Target, a type IV secretion system protein from Campylobacter: CKMNLITYAAQVETYNQASKQMDTISQTLQKLQDKLANSKDIKESTDVGNAIQLEVAKIQMVKNQVDLANASYENQRRIQEDMAIQEYSKSFDY

Starting design, an 82-residue minibinder: SKSIIKKFLKLYLALLSASSEEEREEIMRELREVVREAIKNGKSKKSLEILKQLLVAMGRNSSGNPKIKKVFESLAKEVENQ

The site lay along two helical stretches of the target, roughly Met22 to Ala37 and Ser45 to Val66. It mixed hydrophobic residues such as Leu29, Ile52 and Ile59 with polar ones such as Gln33, Gln53 and Lys63. The binder met it with its first and third helices. All structures and outcomes here were computed, and none was measured in a laboratory.

Trial 1 made the swap L13Y in the binder's first helix, where leucine rested against the target's Ala18, Ser19 and Met22. The swap was predicted to stabilize the complex and became the running best. Tyr13 kept Met22 and reached the target's Lys63, while the binder's Ile5 gained the target's Gln33. The longer aromatic side chain probably helped by spanning both target helices.

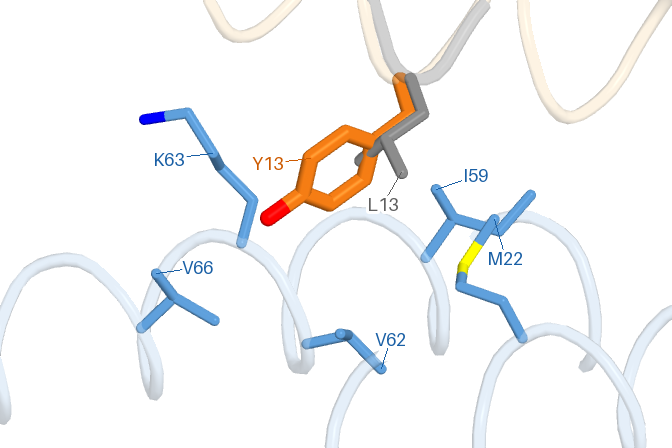
L13Y near the target's Met22 and Lys63, with the old binder laid onto the new pose, the old side chain gray, the new one orange and target residues blue. Here and below, any dashes link polar atoms that lie close in one sampled model; only those that persist from model to model count as bonds in the text.

Trial 2 combined I5L, K6R and L16Q in the first helix. Ile5 had touched the target's Leu29, Gln30 and Gln33, Lys6 had grazed Ser26 and Gln30, and Leu16 had lain against Ile59, Gln60 and Lys63. The combination was predicted to be very harmful, and no reliable binding arrangement emerged. A polar amide at position 16 may have spoiled hydrophobic packing, though the other swaps could have contributed.

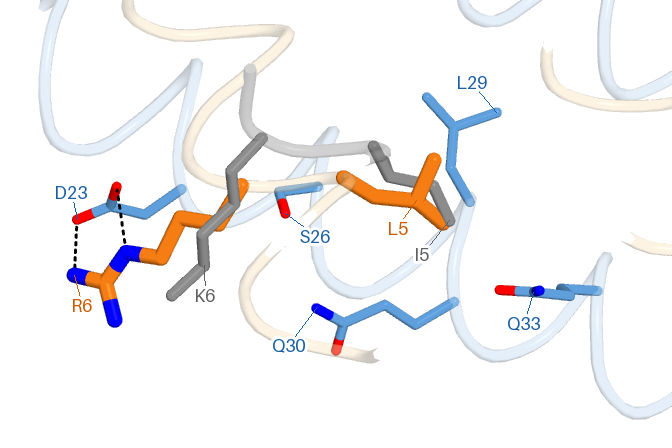
I5L and K6R beside the target's Ser26, Leu29, Gln30 and Gln33.

Trial 3 introduced L9D, Q53K and N61D. The binder's Leu9 had nestled among the target's Ile25, Ser26, Leu29 and Ile59. In its third helix, Gln53 had touched the target's Ile52, and Asn61 had brushed Val56 and Ala57. These swaps were predicted to destabilize the complex severely, leaving the binder's placement uncertain. Each put a charge beside nonpolar surface, where shedding water is costly. Asp9 was a likely offender, but was not tested alone.

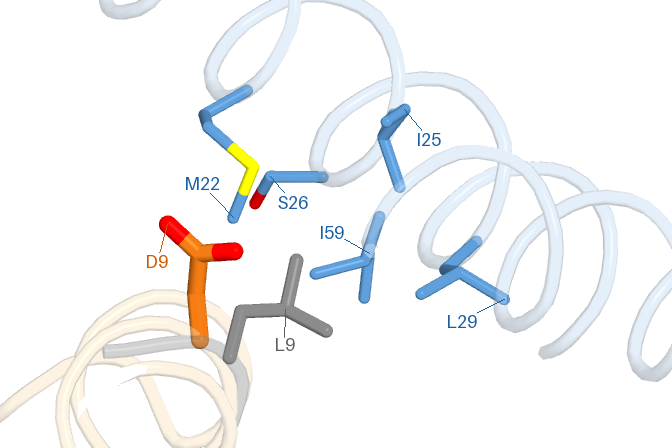
L9D among the target's Ile25, Leu29 and Ile59, with the variant laid onto the earlier design's pose.

Trial 4 made the single swap L9A, shortening the leucine that met the target's Ile25, Ser26, Leu29 and Ile59. It was predicted to be harmless, but was not adopted. Ala9 only skimmed the target's Met22, Ser26 and Ile59. However, the binder's Tyr13 gained Ile59 and Val62, and its Lys6 settled against Ser26, so neighbors may have compensated for the lost bulk.

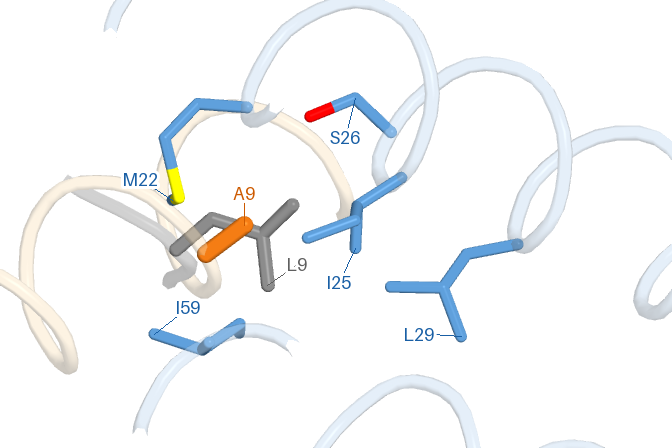
L9A facing the target's Ile25, Ser26, Leu29 and Ile59.

Trial 5 reversed a charge with E30R in the binder's second helix, where glutamate had no lasting contact with the target. The complex was predicted to be about as stable as before, and the running best stayed. Arg30 also remained clear of the target, which probably explained the indifference.

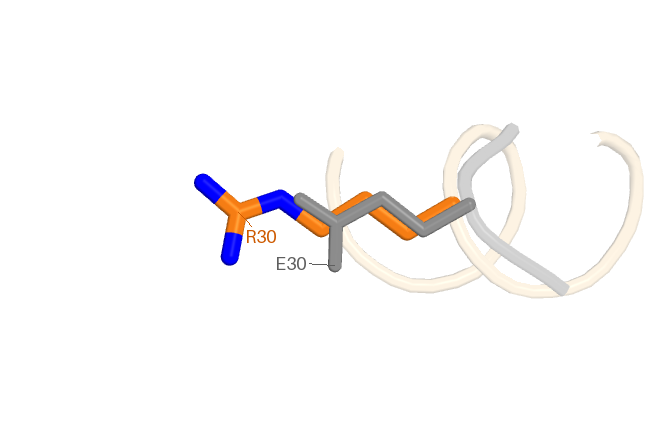
E30R, with no target residue near enough to be drawn.

In trial 6, L9F replaced the leucine lying among the target's Ile25, Ser26, Leu29 and Ile59. The swap was predicted to be very harmful, and the binder could not be placed with confidence. Because alanine had been tolerated, the pocket seemed to limit size: a rigid phenyl ring probably could not fit between the target helices, despite its hydrophobicity.

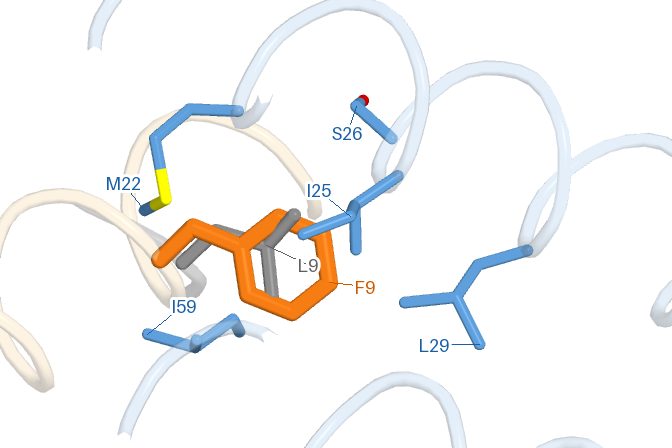
L9F near the target's Ile25, Leu29 and Ile59.

Trial 7 tested I5V, removing a carbon from the side chain that touched the target's Leu29, Gln30 and Gln33. This was predicted to destabilize the complex. Val5 retained only Leu29, and the binder's Leu9 lost the target's Ile59. In this design, the shorter residue appeared to loosen the seating of the first helix.

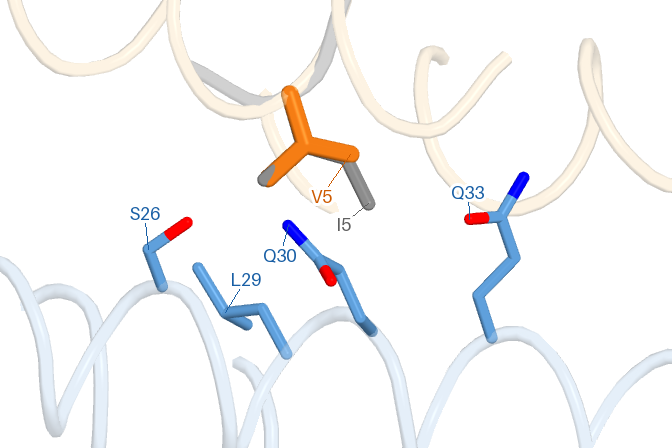
I5V beside the target's Leu29, Gln30 and Gln33.

Trial 8 brought together K2D, L16T and N61V. The binder's Lys2, in its opening loop, had touched the target's Gln30. Leu16 had met Ile59, Gln60 and Lys63, and Asn61 had grazed Val56 and Ala57. A large loss of stability was predicted. Asp2 made no lasting contact, Thr16 kept only Lys63, and Val61 merely brushed Gln60. The binder's Ile5 also lost Gln33, and its Leu9 lost Ile25 and Ile59. Packing thinned along the first helix, perhaps because of the small, polar threonine, although no swap was isolated.

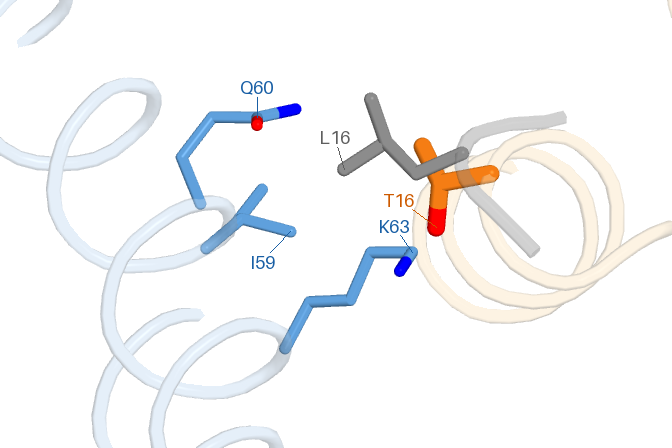
L16T near the target's Ile59, Gln60 and Lys63.

Trial 9 made K6Y in the first helix, where lysine had lightly touched the target's Ser26 and Gln30. The swap was predicted to be harmful. Tyr6 made only glancing contact with the target's Asp23 and Ser26. The ring found no hydrophobic partner at this polar rim, but the contacts did not explain the decline.

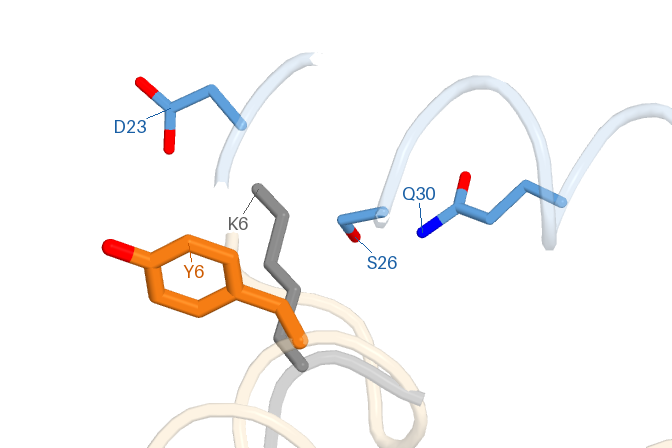
K6Y beside the target's Asp23, Ser26 and Gln30.

Trial 10 combined I5V, L16F and L54K. Ile5 had met the target's Leu29, Gln30 and Gln33, Leu16 its Ile59, Gln60 and Lys63, and the third helix's Leu54 its Leu29 and Ile52. The set was predicted to destabilize the complex greatly, and no dependable arrangement was found. I5V alone had cost less, so a charged Lys54 against hydrophobic residues, a bulky Phe16, or both probably added to the damage.

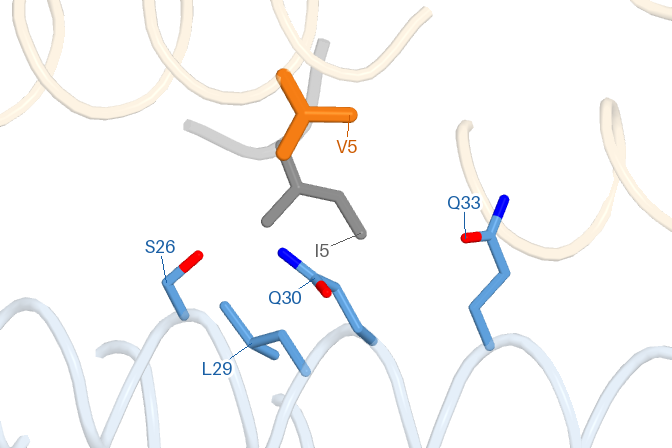
I5V near the target's Leu29, Gln30 and Gln33, with the variant laid onto the earlier design's pose.

Trial 11 changed only the leucine that lay against the target's Ile59, Gln60 and Lys63, through L16R. The result was predicted to be very harmful, with no well-defined complex. Arginine would have put a long, positively charged side chain beside Ile59 and the like-charged Lys63. With the earlier variants, this suggested that position 16 preferred a medium-sized hydrophobic residue.

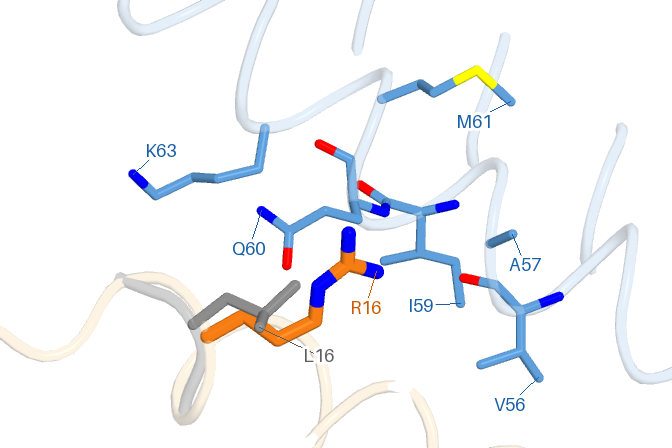
L16R near the target's Ile59, Gln60 and Lys63, with the variant laid onto the earlier design's pose.

Trial 12 used Y13W to enlarge the ring that touched the target's Met22 and Lys63. This was predicted to be harmless, and tyrosine was retained. Trp13 kept both partners and added the target's Val62 and Val66. There seemed to be room for a larger ring, although the extra contact brought no clear predicted gain.

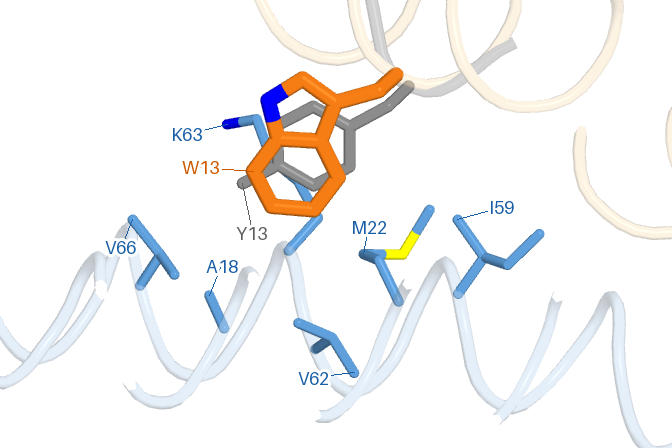
Y13W among the target's Met22, Val62, Lys63 and Val66.

Trial 13 altered the third helix with K46T, I50T and R60N. Lys46 had touched the target's Ala37 and hydrogen-bonded to the backbone of Ala37 and Ser39. Ile50 had met Gln33 and Ile52, and Arg60 had lain against and hydrogen-bonded to the target's Gln53. Little change in stability was predicted, and the swaps were set aside. Thr46 rested on Gln33, Leu36 and Ala37, Thr50 kept only Gln33, and Asn60 touched Gln53 without a hydrogen bond. The binder's Ile5 lost Gln33 and its Leu9 lost Ile59. The hydrogen bonds appeared dispensable, though new packing by Thr46 may have offset some losses.

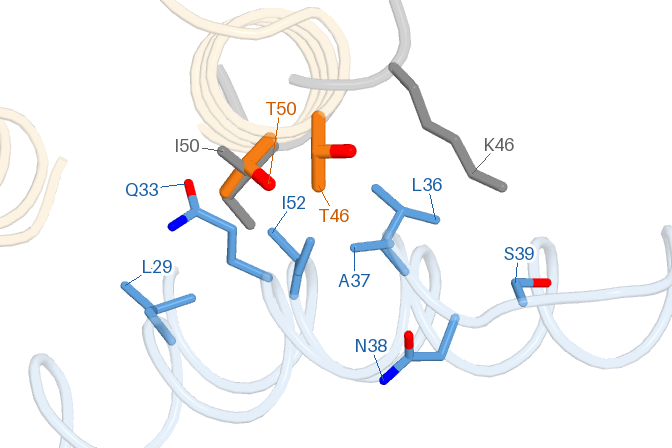
K46T and I50T near the target's Gln33, Leu36, Ala37, Ser39 and Ile52.

Trial 14 applied S1R, Y12H and Y13F. The binder's Ser1 had hydrogen-bonded to the target's Gln33, Tyr12 had covered Val56 and Ile59, and Tyr13 had touched Met22 and Lys63. Together the swaps were predicted to destabilize the complex strongly. Arg1 had no stable partner and His12 only grazed Val56 and Ile59, whereas Phe13 kept its partners and added Ile59 and Val62. In the third helix, Asn61 gained the target's Ala57, but Glu49, Gln53 and Leu54 lost Leu36, Ile52 and Leu29, respectively. The smaller, more polar His12 was a plausible cause, though it was not tested separately.

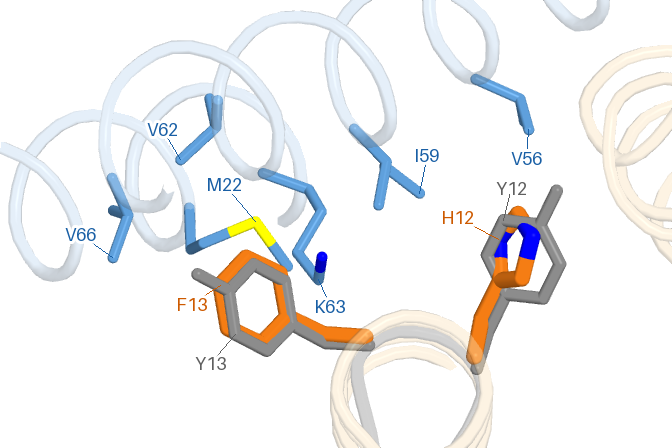
Y13F and Y12H near the target's Met22, Val56, Ile59 and Lys63.

Trial 15 made L16I, I50F and Q53L. The binder's Leu16 had touched the target's Ile59, Gln60 and Lys63, its Ile50 had met Gln33 and Ile52, and its Gln53 had also met Ile52. The combination was predicted to be helpful and became the running best. Phe50 spread over the target's Leu29, Leu32, Gln33, Leu36 and Ile52, Leu53 covered Gly49 and Ile52, and Ile16 kept Gln60 and Lys63. The binder's Ala57 gained Ile52, Asn61 gained Val56, and Lys46 hydrogen-bonded to Ser39. Meanwhile, Leu9 lost Ile59, Tyr12 lost Val56, and Arg60 lost its hydrogen bond. Fuller burial of the hydrophobic patch around the target's Ile52 was the likely benefit, but the credit belonged to the swaps jointly.

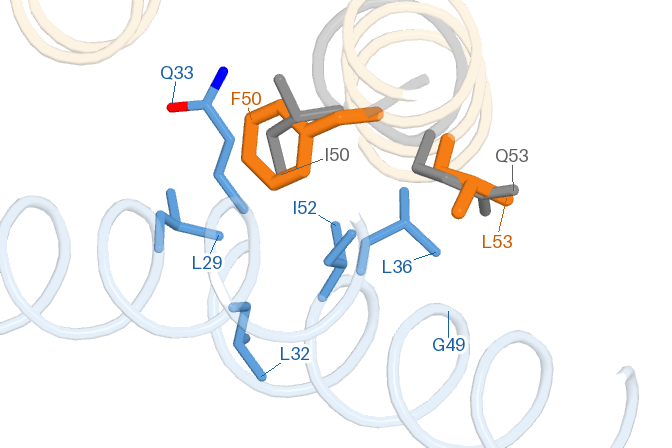
I50F and Q53L among the target's Leu29, Leu32, Leu36, Gly49 and Ile52.

Trial 16 added I5V, S47K and P66K to this running best. Ile5 had touched the target's Leu29, Gln30 and Gln33, while Ser47 in the third helix and Pro66 in the fourth had no lasting contacts. The set was predicted to be harmless and was not kept. Val5 met the target's Ser26, Leu29 and Gln30, Lys47 brushed Gln33, and Lys66 stayed clear. The binder's Leu9 regained Ile59. Unlike in trial 7, valine remained well seated, so its cost apparently depended on the surrounding sequence.

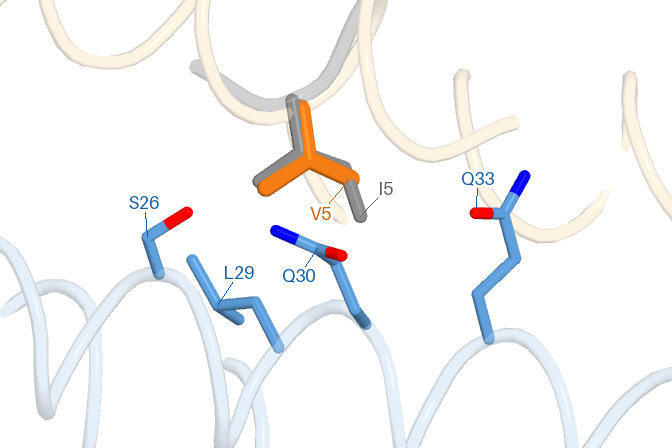
I5V beside the target's Ser26, Leu29 and Gln30.

Trial 17 changed the third helix with V56L, R60D and N61W. The binder's Val56 and Arg60 had grazed the target's Gln53, and its Asn61 had touched the target's Val56 and Ala57. The swaps were predicted neither to stabilize nor to destabilize the complex appreciably, and were not adopted. Leu56 still only grazed Gln53, whereas Asp60 hydrogen-bonded to it. Trp61 lay over the target's Val56, Ala57 and Gln60, with hydrogen bonds to Gln53 and Gln60. The binder's Tyr12 gained Val56 and a hydrogen bond to Gln60, while Ile16 lost Gln60. The new bonds may have done little more than replace bonds to water.

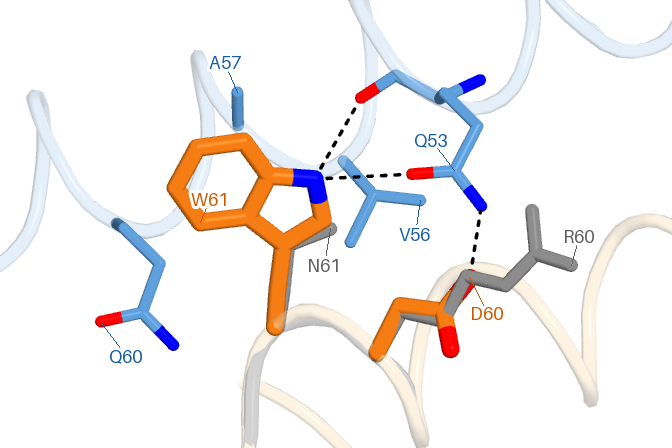
N61W and R60D near the target's Gln53, Val56, Ala57 and Gln60.

The best design overall came from trial 15 and carried L13Y, L16I, I50F and Q53L. Its interface was modelled with confidence, and it was predicted to form a more stable complex than the starting design.

Final design: SKSIIKKFLKLYYALISASSEEEREEIMRELREVVREAIKNGKSKKSLEFLKLLLVAMGRNSSGNPKIKKVFESLAKEVENQ

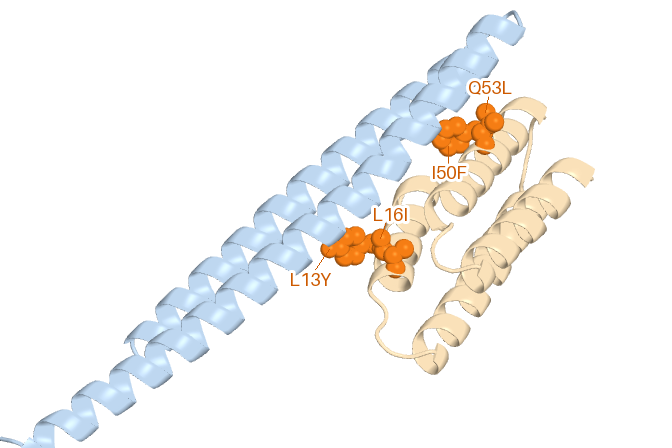
The whole final complex, with the target pale blue, the binder pale orange and side chains that differ from the start as orange spheres.

The predictions favored a largely hydrophobic face built from the binder's first and third helices. In the first, they favored isoleucine at position 5 against the target's Leu29, leucine or the smaller alanine at 9, and tyrosine or tryptophan at 13 between the target's Met22 and Lys63. Position 16 suited leucine or isoleucine, and the best design retained Tyr12 over the target's Ile59. In the third helix, the favored combination placed Phe50 and Leu53, alongside Leu54, over the patch formed by the target's Leu29, Leu32, Leu36 and Ile52. Additional hydrogen bonds brought no clear predicted benefit. The predictions argued against phenylalanine at 9, arginine at 16 and tyrosine at 6, and against valine at 5 in some contexts. Less directly, from combined swaps, they disfavored charges at 9, 53 and 54 and more polar residues at 12 and 16.